# Fitting a minibinder to a yeast thioredoxin domain

Let me begin with a cysteine, the first of the closely spaced pair typical of thioredoxin folds. It lay within the binding site on our target, the thioredoxin domain of dolichyl-diphosphooligosaccharide--protein glycosyltransferase subunit 3 from Saccharomyces cerevisiae.

The target sequence: LKLANKSPKKIIPLKDSSFENILAPPHENAYIVALFTATAPEIGCSLCLELESEYDTIVASWFDDHPDAKSSNSDTSIFFTKVNLEDPSKTIPKAFQFFQLNNVPRLFIFKPNSPSILDHSVISISTDTGSERMKQIIQAIKQ

The starting minibinder, 84 residues long: NSSEVKRELKREYREVVERRLAGQPQYDPERIVRTFEKGVDKLSDEKARKVLKAFERIARKYPEPEDYQPFIVAVYQAIRKAKQ

Backbone model:
């Protein structure tokens, strides 16, 4: 169930009904990157706003280098997803409660064969300048 | 023409936001406060009083800087409930 080819920006929005199925192992031959963010002005996350375009750029650059969504040296694919808290007055996305996320932005990597959805890696998000932050994120994804 | 209850709500919110966001550079405290103040200005005094009452409960439930996001969500849910 890969939805990346249907997304205009190749970033899969994770819905309350689907995030667990998409992120939970096993997802054969696929690493999944998930950005948890909040662009609602009420939250006031200025880093989230800066990262929004940076994440789009990272994903576009990755697919320019890998047009079939696969790593160049393996059959393993990388897919990019996002959860956005758009309106804090409404029900928050269930994924925030599921992962017990008190802060945004957060960036996780889910391996194809990890023991559980909770056994994910965390990519550090620096408050440095945007170009340095993107380089650090790209490096972490390639590792 | 802000009322006394609206001014108290705005003052307490600013104080909590500034305290909670100390050391959290990902957030913009002034934008957060200004966004809230605009929302409070649209409330009647009755609704603002309901929100102020709820605010005390919410601040106790989420007392730590790490609780900022659930705190903000709860506050805006209280505003929505007061408008119903």
């Amino acid at each position: 169930l890969k939805l990346a080819n249907k997304s205009p920006k190749k970033i899969i929005p994770l819905k309350d009904s689907s995030f667990e199925n998409i992120l939970a192992p096993p997802h054969e031959n696929a690493y999944i990157v998930a950005l948890f963010t909040a662009t609602a002005p009420e939250i006031g996350c200025s880093l989230c706003l800066e990262l929004e375009s940076e994440y789009d750029t990272i994903v576009a650059s990755w697919f320019d280098d890998h047009p079939d969504a696969k790593s160049s040296n393996s059959d393993t694919s990388i897919f990019f997803t996002k959860v956005n808290l758009e309106d804090p007055s409404k029900t928050i996305p269930k994924a925030f409660q599921f992962f017990q996320l008190n802060n945004v932005p957060r960036l996780f990597i889910f391996k194809p064969n990890s023991p559980s959805i909770l056994d994910h890696s965390v990519i550090s998000i620096s408050t440095d300048t945007g170009s340095e932050r993107m380089k650090q994120i790209i490096q972490a994804i390639k590792q | 023409n802000s009322s006394e209850v609206k001014r108290e709500l705005k003052r307490e919110y600013r104080e909590v936001v500034e305290r909670r966001l100390a050391g959290q550079p990902q957030y913009d405290p002034e934008r957060i406060v200004r966004t809230f103040e605009k929302g409070v200005d649209k409330l009647s005094d009755e609704k603002a009083r309901k929100v102020l009452k709820a605010f005390e409960r919410i601040a106790r439930k989420y007392p730590e800087p790490e609780d900022y996001q659930p705190f903000i969500v709860a506050v805006y849910q209280a505003i929505r409930k007061a408008k119903q």

Nothing here was measured; every structure and outcome was predicted by computation. Each step mutated the best design so far, which I call the template.

## The binder's loop and helix 4

The first step, Gln26Tyr, changed a loop residue that hydrogen-bonded through its backbone to target Ser46 and Leu47 and rested against that leucine. The thing to know is that it probably weakened the predicted interaction, so the template stayed. No reliable pose emerged to show why.

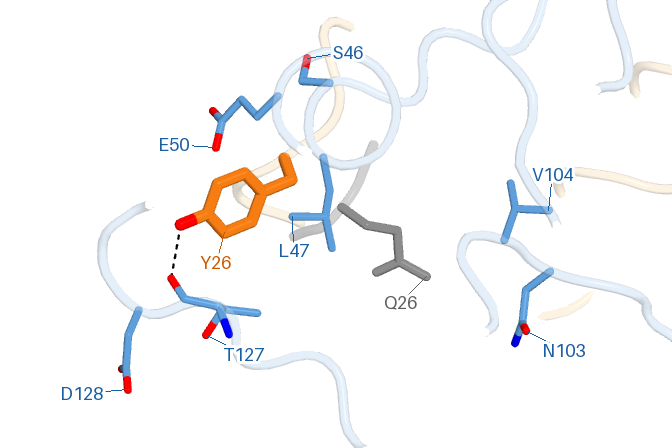
Gln26Tyr, with the old side chain gray, the new one orange, and target residues including Ser46, Leu47 and Val104 blue. Only one of the repeated predictions is pictured each time, with dashes for its possible hydrogen bonds; the text goes by what most predictions agree on, which may be fewer bonds.

In helix 4, Arg80Gln replaced an arginine lying against target Ser89 and Lys90, close to the lysine's positive charge. Relative to the template, it was predicted to be detrimental to binding. The variant could not be placed confidently, but I suspect the long side chain offered more than the repulsion cost.

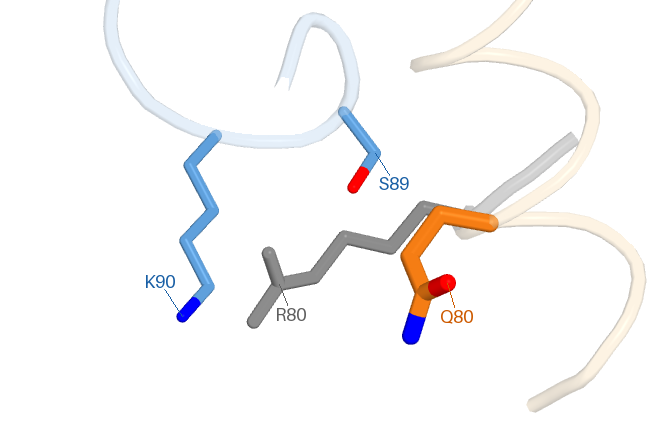
Arg80Gln beside target Ser89 and Lys90.

Gln77Arg altered a helix 4 glutamine that touched target Ser89 and hydrogen-bonded to the backbone of Lys90. The variant was expected to be about as able to bind, and was not kept. Its pose was too uncertain to interpret.

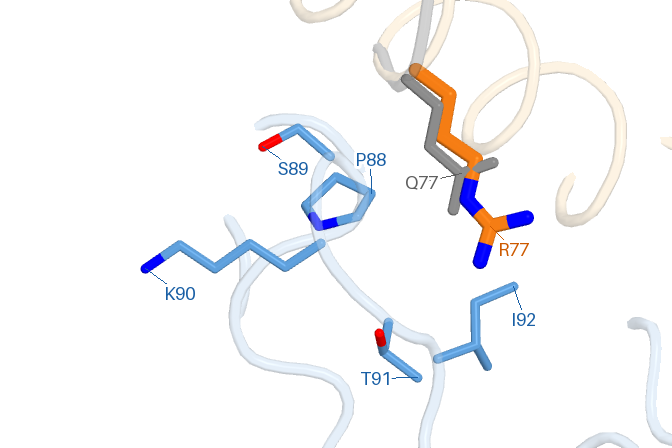
Gln77Arg with target Ser89, Lys90 and Ile92.

Glu66Asn and Val73Ile came together in the same helix, where the glutamate grazed target Asn102 and the valine met Ile92. I annotated the prediction as roughly affinity-neutral, and the template stood. Binder Asn66 remained peripheral, while Ile73 also reached target Leu85, extra hydrophobic contact without an evident net benefit.

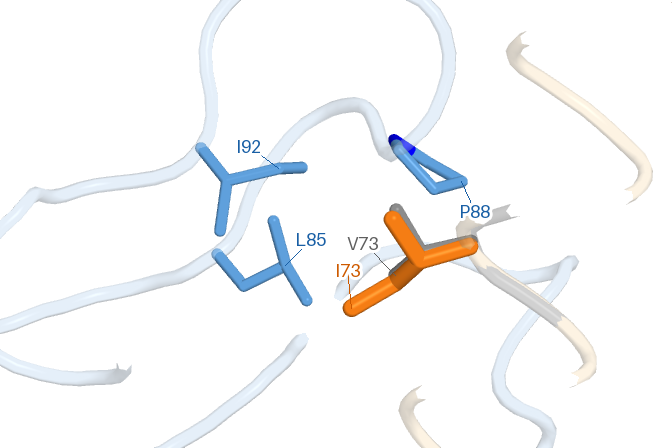
Val73Ile among target Leu85, Pro88 and Ile92.

## Helix 2 and the surrounding contacts

Thr35Lys changed a helix 2 threonine that leaned on target Glu42. As I read the prediction, it was a loss for binding. Lysine can pair with glutamate, but no dependable pose appeared, so a nearby opposite charge was apparently not enough.

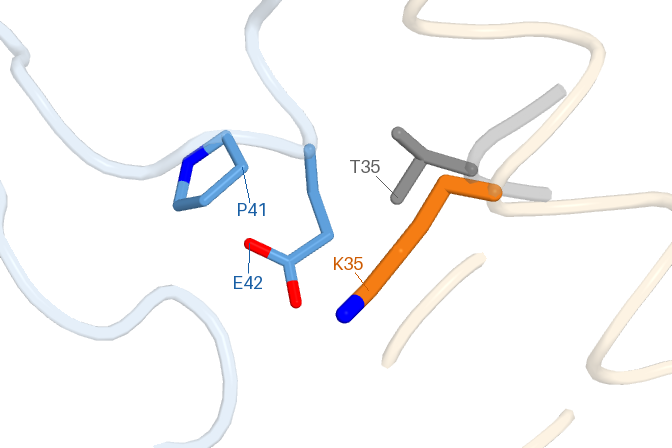
Thr35Lys near target Pro41 and Glu42.

Also in helix 2, Arg31Met was paired with Ile32Tyr. The arginine had skimmed target Pro41 and Leu49, and the isoleucine had sat against Ile43 and Gly44. The point to know is that the pair weakened the modelled interaction. The pose was unresolved; a ring may have crowded the target backbone, though neither mutation was tested alone.

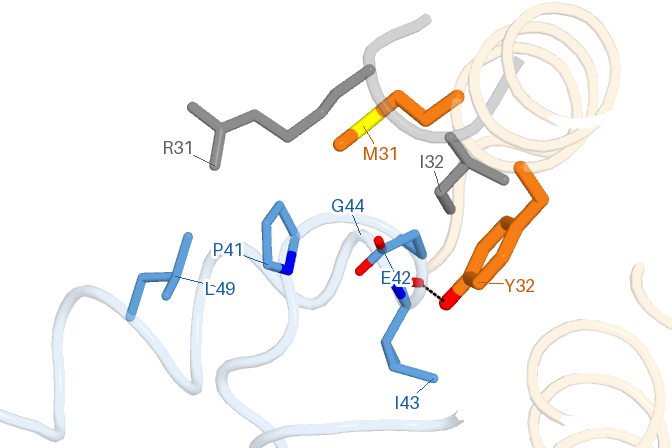
Ile32Tyr and Arg31Met with target Pro41, Ile43, Gly44 and Leu49.

Ile32Asn replaced that same isoleucine, alongside Pro70Leu at a helix 4 proline that only brushed target Asn102. Against the template, the combination was computed to be detrimental. With no trustworthy structure, I could not divide the blame.

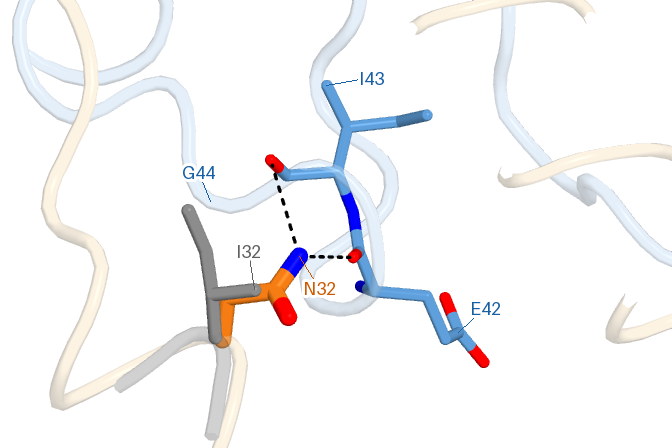
Ile32Asn facing target Glu42, Ile43 and Gly44.

Pro70Thr then changed the proline by itself. This variant was predicted to leave the binder about as able to bind, and was set aside. The threonine hardly reached target Asn102 either, which may explain the indifference, although binder Gln77 and Arg80 gained hydrogen bonds to the target backbone while losing some packing.

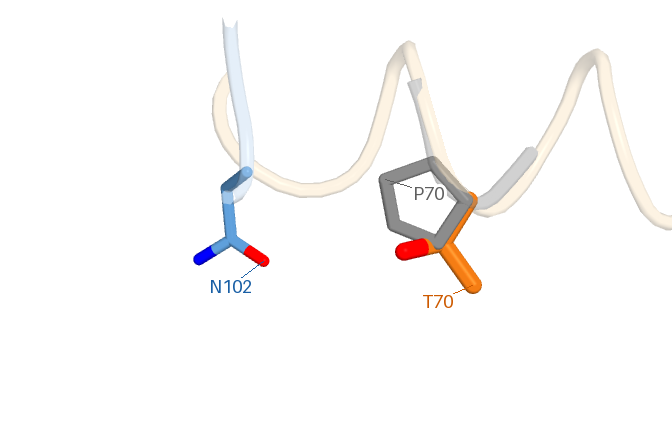
Pro70Thr next to target Asn102.

Gln26Val and Thr35Phe altered the loop's contact with target Ser46 and Leu47 and helix 2's contact with Glu42. My annotation was affinity-reducing, as a prediction. No convincing pose remained, and either hydrophobic replacement could have been responsible.

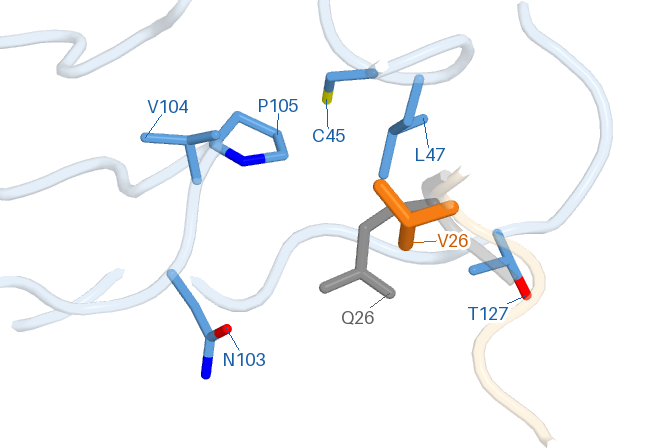
Gln26Val with target Cys45, Leu47 and Val104.

Glu66Trp and Val73Trp put large rings where the binder had skirted target Asn102 and pressed on Ile92. To my eye, the computed result was a loss for binding. Excess bulk was a plausible cause, but the complex was too uncertain to locate any clash.

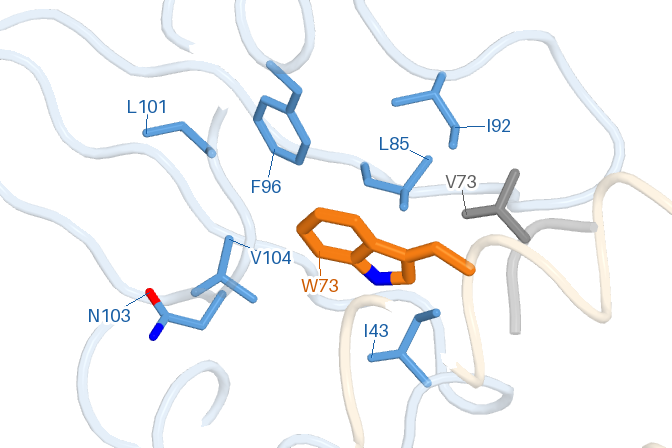
Val73Trp amid target Leu85, Ile92 and Phe96.

## Around target Pro41 to Gly44

Still on the starting template, Ile32Thr came with Tyr76Gln. The isoleucine had touched target Ile43 and Gly44; the tyrosine, in helix 4, had covered Glu42, Pro88 and Ser89. What you should know is that the pair strengthened the predicted interaction and became the template. Binder Thr32 hydrogen-bonded to the backbone of target Ile43 and Gly44, and Gln76 kept the tyrosine's partners. Binder Tyr27 and Tyr68 now packed against target Ile43, and Arg31 against Gly44, suggesting a closer fit.

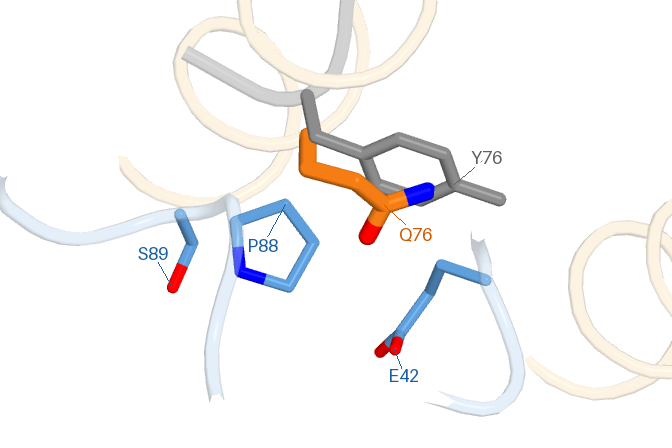
Tyr76Gln against target Glu42, Pro88 and Ser89.

Gln76Tyr put the ring back where the glutamine met target Glu42, Pro88 and Ser89. Relative to the new template, it was predicted to be beneficial, and was carried forward. Its partners were unchanged, but a ring presumably covered them better. Binder Ile72 reached target Pro88, and Thr32 bonded to the backbone of target Glu42 in place of Ile43. Notice that only Ile32Thr now separated the template from the start, which isolated its benefit.

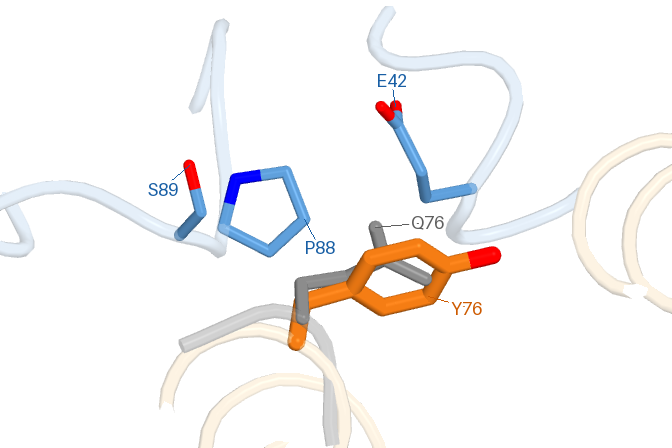
Gln76Tyr with target Glu42, Pro88 and Ser89.

Thr32Val exchanged a hydroxyl for a methyl at the residue bonded to the backbone of target Glu42. The variant was expected to be less able to bind. Valine rested on target Gly44, while binder Arg31 lost its packing on Gly44 and Leu49, and Tyr27 lost target Val104. Since valine and threonine have similar shapes, I inferred that nonpolar bulk suited this polar backbone poorly.

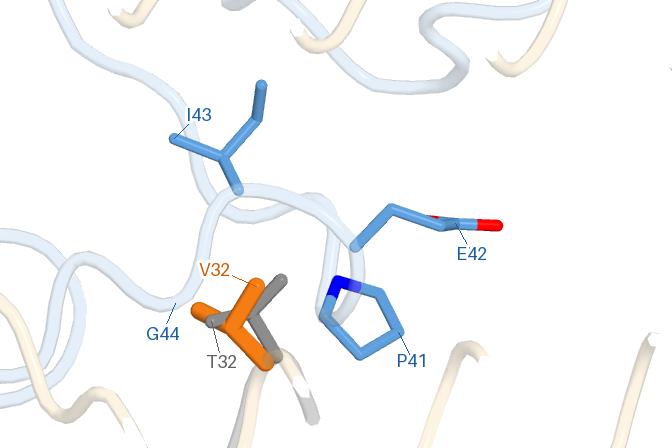
Thr32Val beside target Pro41 through Gly44.

Thr32Val was then combined with Gln77Leu, changing the residues that met target Glu42 and Ser89, respectively. I marked this prediction affinity-reducing. Valine again lay on target Gly44, and leucine kept the Ser89 contact. A new salt bridge from binder Arg80 to target Asp87 apparently could not offset the valine.

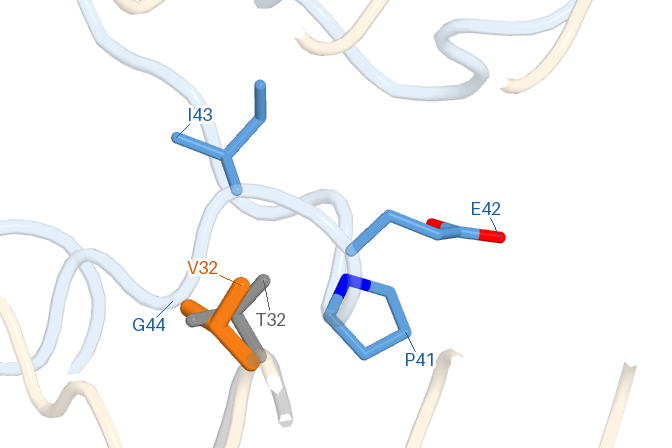
Thr32Val, from the paired mutations, with target Pro41 through Gly44.

Arg31Val shortened a side chain that lay across target Gly44 and Leu49. The way I saw it, this was a slight gain for predicted binding, and it entered the template. Valine touched target Pro41 and Gly44, and a compact hydrophobic group may have suited the proline ring better than a flexible, charged one.

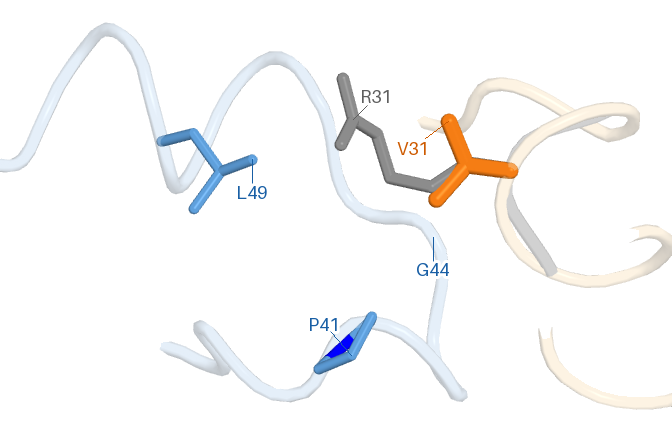
Arg31Val near target Pro41, Gly44 and Leu49.

## The target's Gly44 and Asn102 loops and their neighbours

Asp28Asn changed a loop residue joined backbone to backbone with target Gly44. With it came Gln69Ile in helix 4, where the glutamine touched target Leu85 and Asn102 and bonded to the backbone of Leu101. The thing to note is that they left the modelled interaction about the same, and neither was kept. Binder Asn28 preserved the backbone bond, while Ile69 moved onto target Ile43, perhaps trading polar contact for comparable hydrophobic contact.

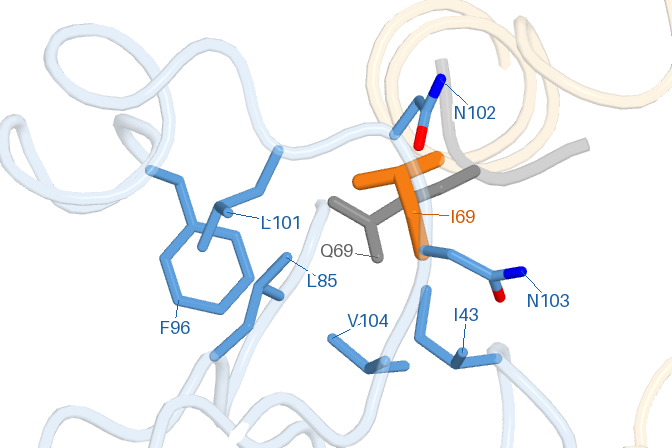
Gln69Ile among target Ile43, Leu85, Leu101 and Asn102.

Thr32Ala removed the hydroxyl that bonded to the backbone of target Glu42. It was predicted to be roughly neutral for binding, so threonine stayed. Alanine made only glancing contact with target Pro41 through Gly44. The hydrogen bond therefore looked dispensable, and keeping nonpolar bulk out of this spot seemed to matter more.

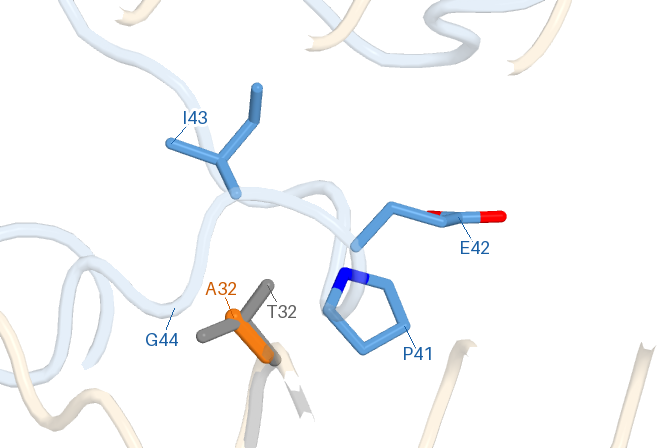
Thr32Ala opposite target Pro41 through Gly44.

Asp28Glu and Pro70Gln changed the backbone partner of target Gly44 and the proline at the fringe of Asn102. The variant was modelled as less able to bind. The backbone bond survived and binder Gln70 reached target Ile92, but binder Val31 and Thr35 both lost target Pro41, and Gln69 lost Leu85. That lost packing may have mattered, whichever mutation caused it.

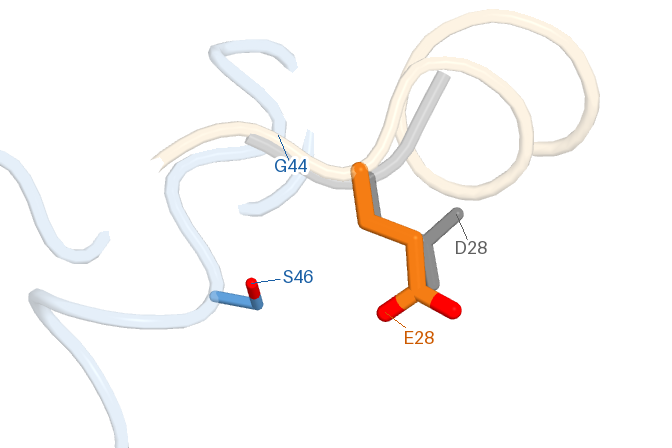
Asp28Glu beside target Gly44 and Ser46.

In helix 1, Tyr13Arg replaced a tyrosine that scarcely met target Glu42. Its predicted annotation was strongly affinity-reducing. No reliable pose emerged, and so faint a contact did not explain the drop; perhaps the tyrosine supported the binder's own fold.

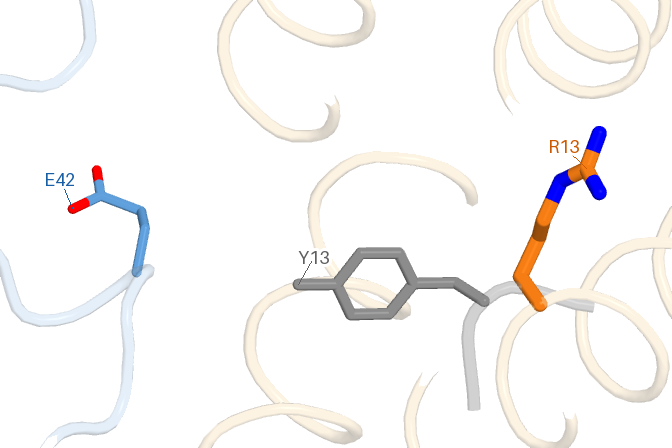
Tyr13Arg near target Glu42.

## The whole interface

The best design carried Arg31Val and Ile32Thr. It was predicted to bind far better than the start, with moderate confidence in the modelled interface.

Its sequence: NSSEVKRELKREYREVVERRLAGQPQYDPEVTVRTFEKGVDKLSDEKARKVLKAFERIARKYPEPEDYQPFIVAVYQAIRKAKQ

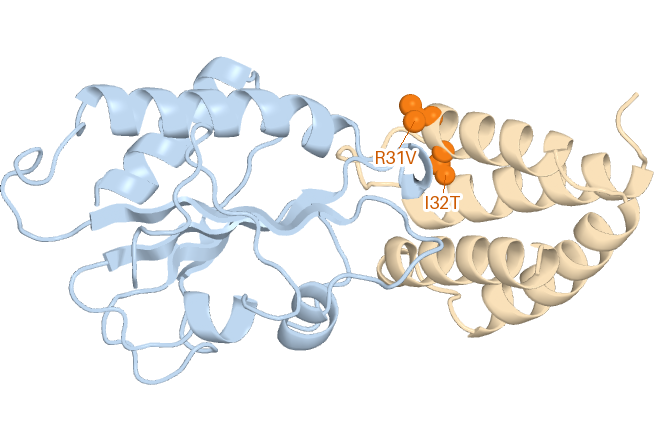
The final complex, with the target pale blue, the binder pale orange, and the side chains from Arg31Val and Ile32Thr as orange spheres.

So what did this target want? Along its Pro41 to Gly44 stretch, the predictions favored compact binder residues: threonine or alanine at 32, threonine at 35 and, slightly, valine at 31. They preferred tyrosine to glutamine at binder position 76, over target Glu42, Pro88 and Ser89.

The favored design also kept backbone hydrogen bonds from its Gln26 and Asp28 to target Ser46, Leu47 and Gly44, with its Tyr27 against the target's Cys45. In helix 4, Tyr68, Ile72 and Val73 supplied hydrophobic contact with target Ile43 and Ile92, while the long polar Gln69, Gln77 and Arg80 met the target's loops.

The predictions argued against valine or isoleucine at binder position 32, lysine at 35, glutamine at 80, probably tyrosine at 26, and especially arginine at 13. Extra contacts alone did not reliably improve predicted binding, and the clearest lasting gain came from trimming one hydrophobic side chain that faced the target's backbone.